# Mutating a minibinder against a thioredoxin-like protein

The target is a thioredoxin-like fold domain-containing protein from Gammaproteobacteria.

Target sequence: MIAGLHLAAGALLAPRGALGAPKTGKLATTHDLQADARIAARDRRPILLLVSQEECPFCWQIKREILDPMVLSGDYDDRLLMREMFIDEGFLLRDFQGREVAGGDFALRYGVSLTPTLLFLDPRGRELTDKMVGIQTPEMYFLYVDAAITEAVERMRGGE

Starting binder sequence: MNVGYYFSSKDFKLFIEFDEDNNAEVIMTDKETGEEYEFSVKADSPEEVVEIAKELHEEIKSR

Backbone model:
């Protein structure tokens, strides 16, 4: 009753394509981790957060070869929320407490100053498993990322 | 297997690539002049490479 009618009406502020469109296969950029945390908490999904920079070729590589394919496949949709943030000057985001902060300052809260770095966070912003700093060869890197996701899901869902 | 890291501060940026033996190949770009410095170091971590680069950058600027 309610869901079908609301989605079919397609408010001008909520593009119809964004609600029902096929996956883009690209890692989404976040500016609001508090909103992301609410989504993640609903299904008890950890947040995989890529800490990135615009002029970082390794960041482009990890997205192209690992993370964007994971988004496109849909294999992680029910157990993981994937987001990118930047530490470049001028990048702002809302943190887990609803405060607007610079991306670089946010990353330093986790001791992160090198990119790419993957953080595996619960909806309160605590690390579920160790961060992964840098990028290895694509085959080894995917194996390590998949293992970290598995552990993060277990900690978030099994810790209850 | 090689591991790549990128670092950027207000003074310089680094492109860092470690080999399997902890030898790091580094390209440091001075953000003020645009000059690039390429060097190799043996280090136990990328954070150690950043500290080495800071020292090198200070030495270059003091000349």
């Amino acid at each position: 009753m309610i869901a079908g009618l609301h989605l079919a009406a397609g408010a001008l502020l909520a593009p119809r394509g964004a609600l029902g469109a096929p996956k883009t296969g690209k890692l989404a950029t976040t500016h609001d981790l508090q909103a992301d945390a609410r989504i993640a908490a609903r299904d008890r999904r950890p947040i995989l957060l890529l800490v990135s920079q615009e002029e970082c070729p390794f960041c482009w590589q990890i997205k192209r070869e690992i993370l964007d394919p994971m988004v496109l496949s849909g294999d992680y949709d029910d157990r993981l929320l994937m987001r990118e943030m930047f530490i470049d000057e001028g990048f702002l985001l809302r943190d887990f407490q609803g405060r607007e902060v610079a991306g670089g300052d946010f990353a330093l809260r986790y001791g992160v100053s090198l990119t790419p770095t993957l953080l595996f966070l619960d909806p309160r912003g605590r690390e579920l498993t160790d961060k992964m700093v840098g990028i290895q060869t694509p085959e080894m890197y995917f194996l390590y990322v998949d293992a970290a996701i598995t552990e993060a899901v277990e900690r978030m869902r099994g810790g209850e | 297997m090689n591991v790549g890291y990128y670092f950027s501060s207000k003074d310089f940026k680094l492109f860092i690539e470690f080999d399997e033996d902890n030898n790091a190949e580094v390209i440091m770009t001075d953000k003020e002049t645009g000059e690039e410095y390429e060097f190799s170091v043996k280090a136990d971590s990328p954070e150690e490479v950043v500290e080495i680069a800071k020292e090198l950058h200070e030495e270059i600027k003091s000349r």

Every structure and every effect on binding described here comes from computation, not experiment.

## Mutant 1: F7M, F15S and E47R

With F7M, F15S and E47R on the binder, predicted binding falls below that of the starting design. On the first strand, M7 still lies against the target's L114. On the second, F15 covered the target's P57 and F58, whereas the small S15 only grazes F58. In the helix, R47 gives up the contact E47 made with L114. Either loss could matter, and the starting design is kept.

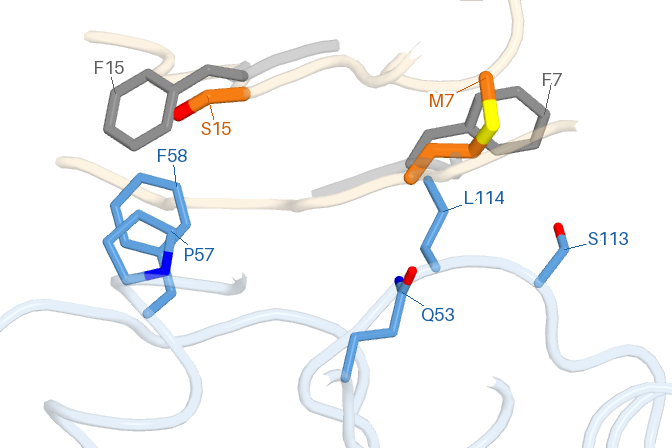
Binder mutations F7M and F15S near the target's P57, F58 and L114, with old side chains gray, new ones orange and target residues blue. Dashes in these pictures mark polar contacts in a single prediction; a bond that most other predictions lack is treated as absent in the text.

## Mutant 2: F7Y, F15H and E47K

The mutant carrying F7Y, F15H and E47K is also predicted to bind more weakly than the starting design. Its placement on the target is uncertain, so there are no new contacts to read. Making two hydrophobic rings more polar and reversing a charge may suit the nonpolar P57, F58 and L114 of the target poorly. These mutations are dropped.

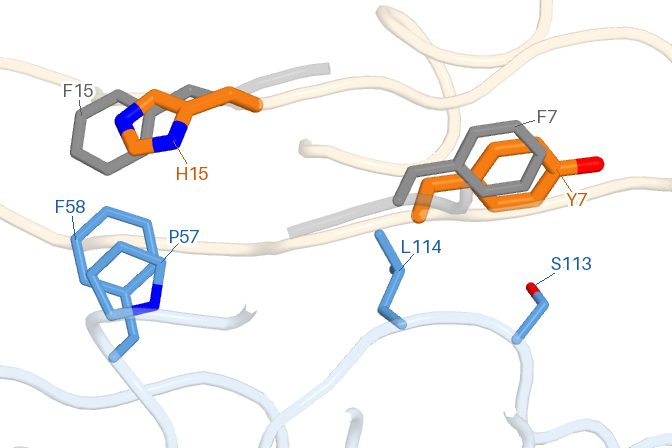
Binder mutations F7Y and F15H, with the target's P57, F58 and L114.

## Mutant 3: G4F

G4F gives a greatly improved binder in the prediction. G4, on the first strand, offered only a backbone hydrogen bond to the target's I135. F4 keeps that bond and sets a ring against the target's F58 and I135, probably burying hydrophobic surface that glycine left uncovered. Meanwhile, the binder's V50 gains contact with the target's L114 and F7 loses it. This becomes the best design so far.

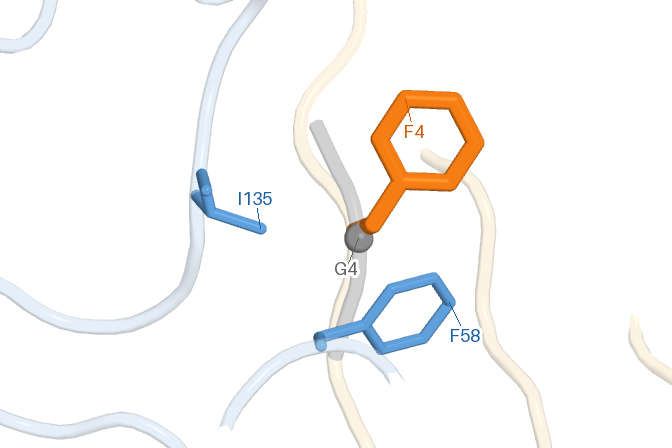
Binder mutation G4F beside the target's F58 and I135.

## Mutant 4: N2S, F18L and T29I

For N2S, F18L and T29I together, the computed binding is tighter. S2, like N2, only brushes the target's I135 and Q136, while positions 18 and 29, on the second and third strands, have no lasting target contact before or after. The binder's Y6 now reaches the target's F58, but the contacts do not show which mutation helps. All three are carried forward.

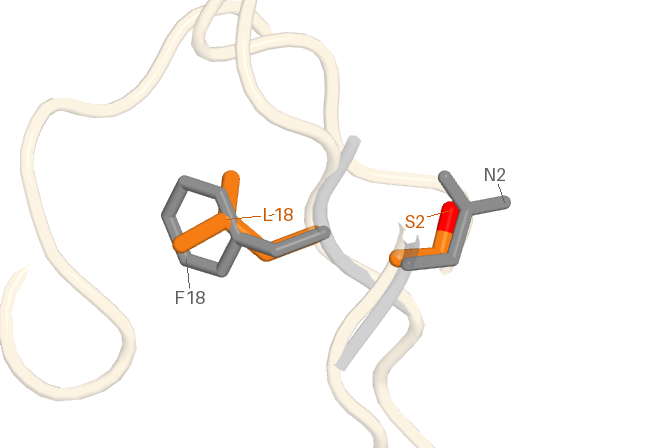
Binder mutations N2S and F18L, with no target residue near enough to draw.

## Mutant 5: F4M, Y5F and Y6I

There is reason to expect that F4M, Y5F and Y6I make binding much weaker. The model cannot place this mutant reliably. In the best design so far, these first-strand rings cover a broad area of the target: F4 meets F58, Y5 meets L114, V133 and G134, and Y6 meets Q53, E55, C56 and F58. Removing the rings at 4 and 6 is a plausible cause, though no mutation is isolated. None is kept.

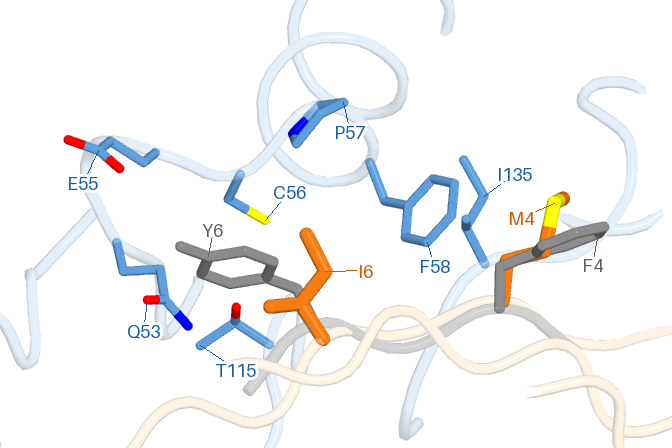
Binder mutations F4M and Y6I, with the target's Q53, E55, C56, F58 and I135.

## Mutant 6: V3T

V3T leaves the predicted hold on the target about the same. V3, on the first strand, rests against the target's G134, I135 and Q136. Threonine has a similar branched shape, keeps the G134 and I135 contacts, and forms a hydrogen bond with Q136. That bond may only repay the cost of taking polar groups out of water. The best design so far is unchanged.

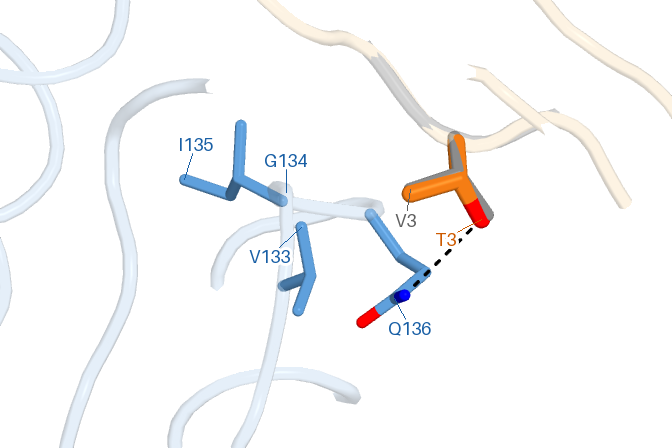
Binder mutation V3T alongside the target's G134, I135 and Q136.

## Mutant 7: V3T, D11E and L56K

With V3T, D11E and L56K on the binder, predicted binding goes up. T3 touches the same target residues as V3, and neither loop position 11 nor helix position 56 has a persistent target contact, before or after.

The differences lie elsewhere. The binder's S2 gains a backbone hydrogen bond with the target's T137, F4 reaches P138, and the Y6 side chain bonds to the backbone of E55. M1 loses contact with the target's Q136, and Y6 with F58. Since V3T alone changed little, D11E, L56K or the combination may adjust how the strand sits. All three mutations join the best design so far.

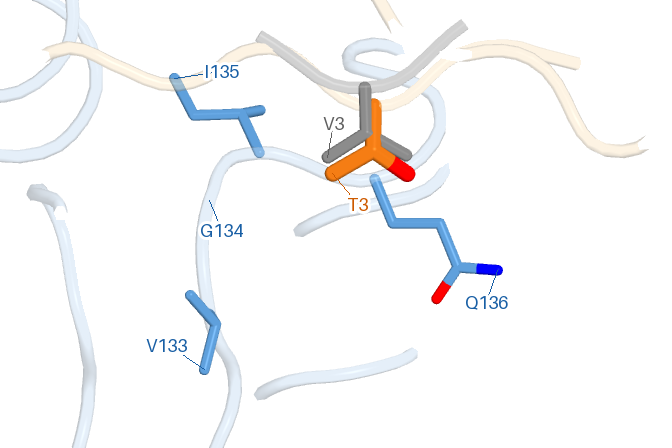
Binder mutation V3T in this triple mutant, with the target's G134, I135 and Q136.

## Mutant 8: M1G, Y6F and L18F

The M1G, Y6F and L18F mutant has predicted binding on par with the best design so far. Position 1 touches the target only faintly either way, and position 18 stays out of contact. F6 preserves tyrosine's contacts with the target's Q53, E55, C56 and P57 and its backbone bond to T115, but loses the hydrogen bond to E55. The binder's F7 also returns to the target's L114. The ring at 6 seems to matter more than its hydroxyl, although the other changes could mask a cost. The mutant is not adopted.

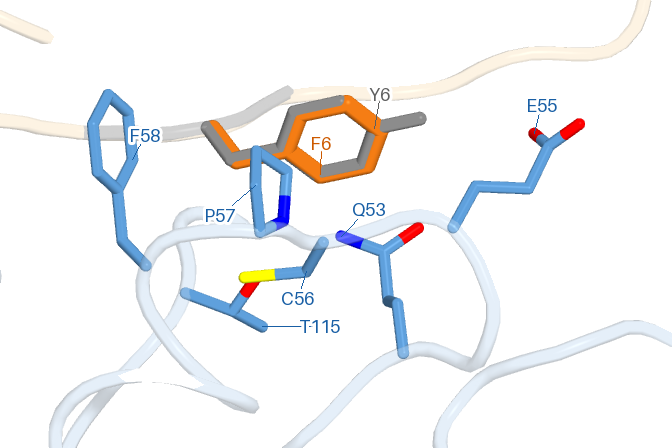
Binder mutation Y6F, with the target's Q53, E55, C56, P57 and T115.

## Mutant 9: T3F, Y6L and F15R

T3F, Y6L and F15R yield a severely impaired binder in the model. Of the target residues T3 touched, the bulky F3 retains only Q136. L6 meets the target's C56 and F58 but leaves Q53, E55 and P57, and R15 keeps F58 but loses P57. The binder's S2 bond to T137 and F4 contact with P138 also disappear, while M1 regains Q136. The losses are too widespread to blame on one mutation, and all three are discarded.

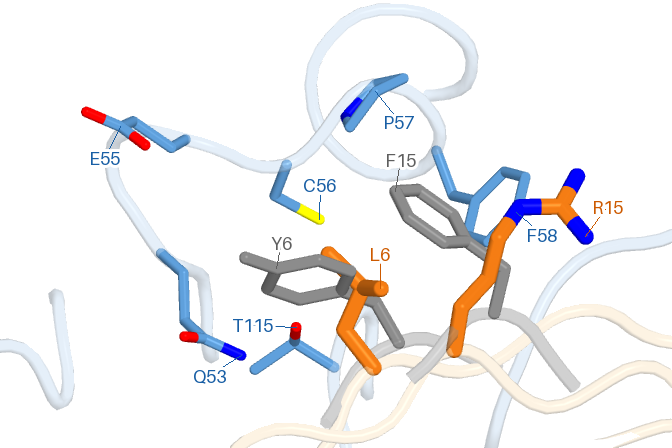
Binder mutations Y6L and F15R around the target's Q53, E55, C56, P57 and F58.

## Mutant 10: S2L, F4W and Y5L

Computed binding is weaker for S2L, F4W and Y5L. L2 keeps the backbone bond to the target's T137, L5 touches the same residues as Y5, and W4 adds the target's I135 to F58 and P138. The binder's F7 regains L114, but T3 pulls away from I135 and Q136. The larger tryptophan may nudge the strand, or leucine may cover less surface than Y5; the contacts do not settle it. The mutations are left behind.

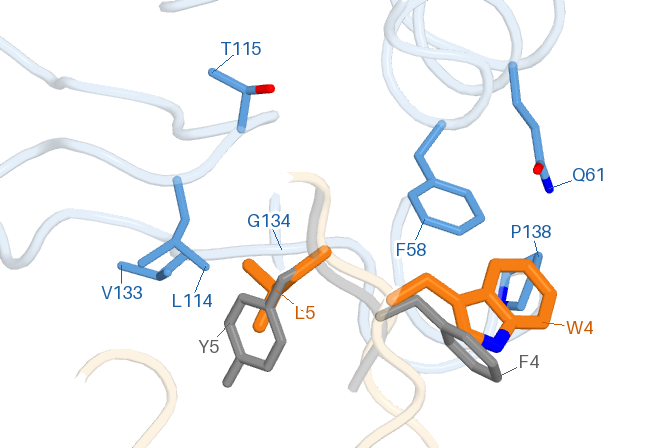
Binder mutations F4W and Y5L, with the target's F58, L114, V133, G134 and P138.

## Mutant 11: V50W

V50W is expected to weaken binding greatly. In the best design so far, this helix residue only skims the target's L114, and tryptophan does no more. The binder's E47 loses L114, S2 loses its bond to T137 and F4 loses P138, while M1 picks up the target's Q136 and M140. The large ring may crowd the helix against the sheet and shift the binding strand. V50 stays.

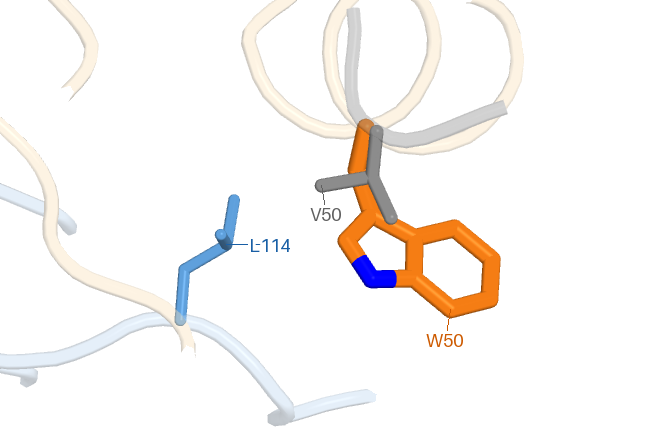
Binder mutation V50W near the target's L114.

## Mutant 12: Y6V

Y6V loosens the predicted hold on the target. V6 keeps the backbone bond to the target's T115, touches Q53, C56 and F58, and bonds to Q53 through its own backbone, but no longer reaches E55 or P57. Elsewhere, the binder's T3, F4 and F15 lose the target's I135, P138 and F58, respectively. New contacts from M1, F7 and S8 apparently do not make up for the missing ring, and Y6 is retained.

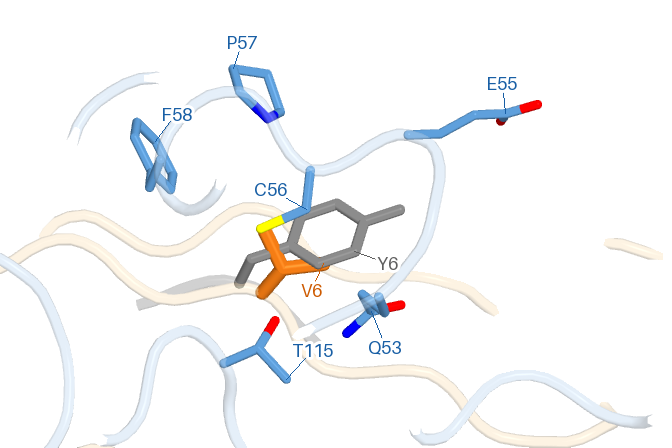
Binder mutation Y6V among the target's Q53, E55, C56, P57 and F58.

## Mutant 13: S8D

With S8D on the binder, predicted binding drops sharply. S8, on the first strand, lightly touches the target's Q53. The mutant has no dependable modelled position, so any explanation is tentative: aspartate may bring a negative charge too close to the target's E54 and E55. Serine is kept.

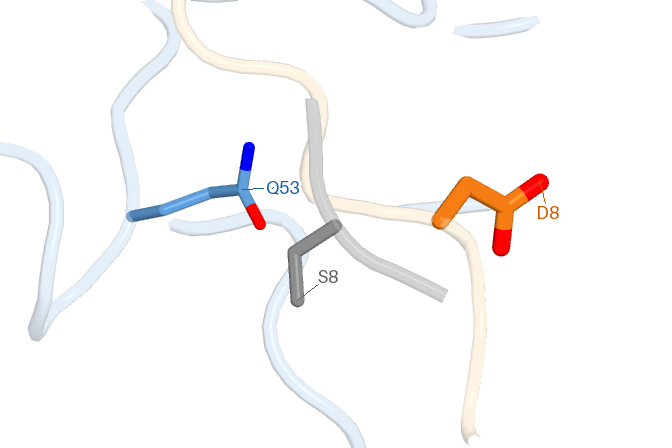
Binder mutation S8D near the target's Q53, with the mutant overlaid on the earlier design's pose.

## Mutant 14: M1L, Y6M and P46I

The M1L, Y6M and P46I mutant is predicted to bind far more weakly. L1 loses the faint contacts of M1, and I46, in the helix, meets the target's L114 as proline did. M6 still touches the target's Q53, E55 and C56, but loses P57 and the hydrogen bond to E55. The binder's T3, F4 and E47 lose I135, P138 and L114, respectively, although F7 gains L114. This fits a preference for a ring at position 6, but the other mutations may contribute. None is carried forward.

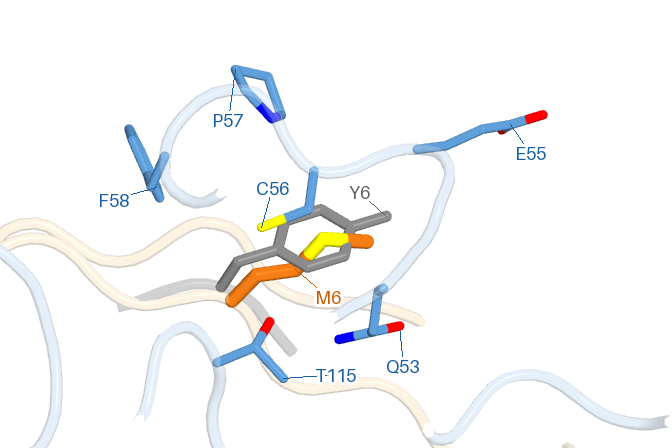
Binder mutation Y6M, with the target's Q53, E55, C56 and P57.

## Mutant 15: Y6K

Y6K produces a much poorer binder in the prediction. Lysine looks well matched to this acidic loop: it forms hydrogen bonds with the target's Q53 and the backbone of E54 and E55, and the binder's S8 also bonds to Q53. Yet K6 loses the target's P57, and F4 loses P138. Polar bonds that compete with water probably cannot replace a rigid, flat ring here. Tyrosine remains.

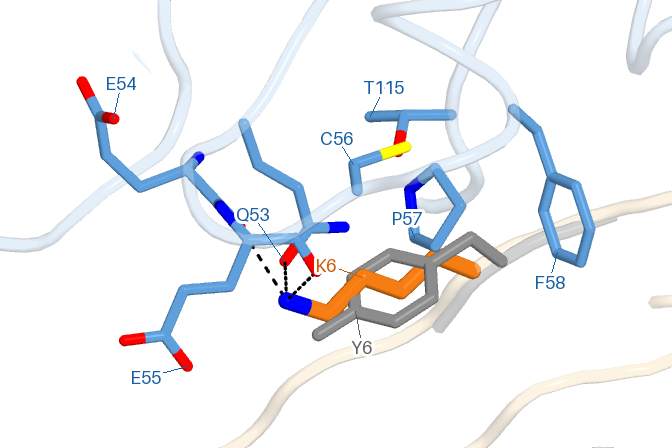
Binder mutation Y6K, with the target's Q53, E54, E55 and P57.

## Mutant 16: F4P

For F4P, the computed binding is far weaker. P4 touches the target's F58 and I135, but proline has no backbone NH, and the hydrogen bond to I135 is gone. So are position 4's contact with the target's P138 and the binder's S2 bond to T137, while Y6 trades P57 for F58. Proline likely disrupts the strand's backbone pairing as well as removing the ring. F4 is kept.

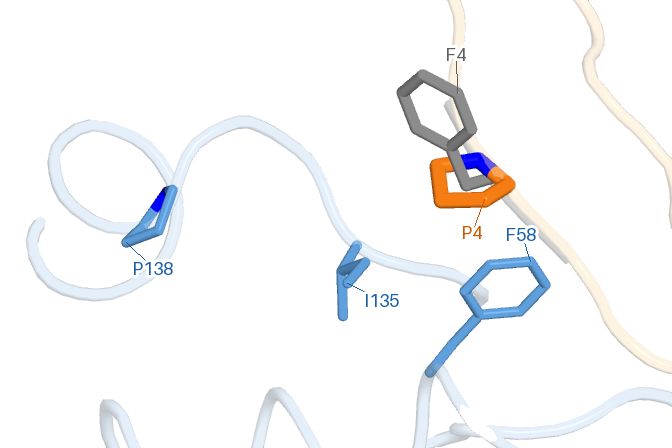
Binder mutation F4P beside the target's F58, I135 and P138.

## What this target wants from a binder

The overall best is mutant 7, which carries N2S, V3T, G4F, D11E, F18L, T29I and L56K and is predicted to bind far better than the starting design.

Final binder sequence: MSTFYYFSSKEFKLFIELDEDNNAEVIMIDKETGEEYEFSVKADSPEEVVEIAKEKHEEIKSR

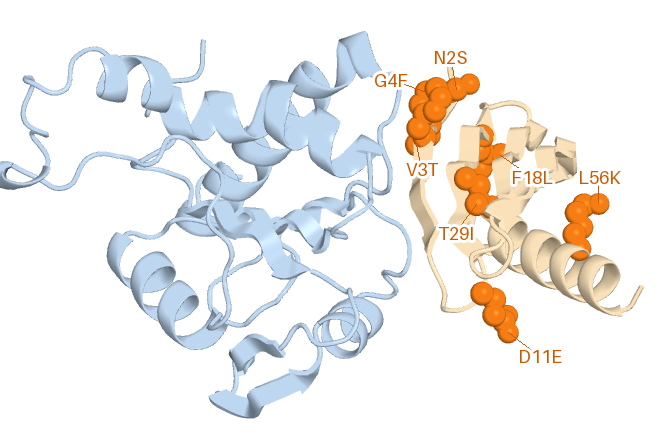
The final complex, with the target pale blue, the binder pale orange and side chains that differ from the start as orange spheres.

The predictions favor a first strand whose backbone bonds from binder positions 2, 4 and 6 to the target's T137, I135 and T115. They favor phenylalanine at 4, against the target's F58 and P138, and tyrosine or possibly phenylalanine at 6, along Q53, E55, C56 and P57. Valine or threonine suits position 3.

Around this strand, the favored design sets Y5 against the target's L114, V133 and G134, F15 over P57 and F58, and P46 and E47 against L114. These positions were changed only in combination, so their individual needs are less certain.

The predictions argue against glycine or proline at binder position 4, nonaromatic residues at 6, aspartate at 8 and tryptophan at 50. Extra hydrogen bonds alone do not ensure better predicted binding, whereas changes away from the interface sometimes accompany it.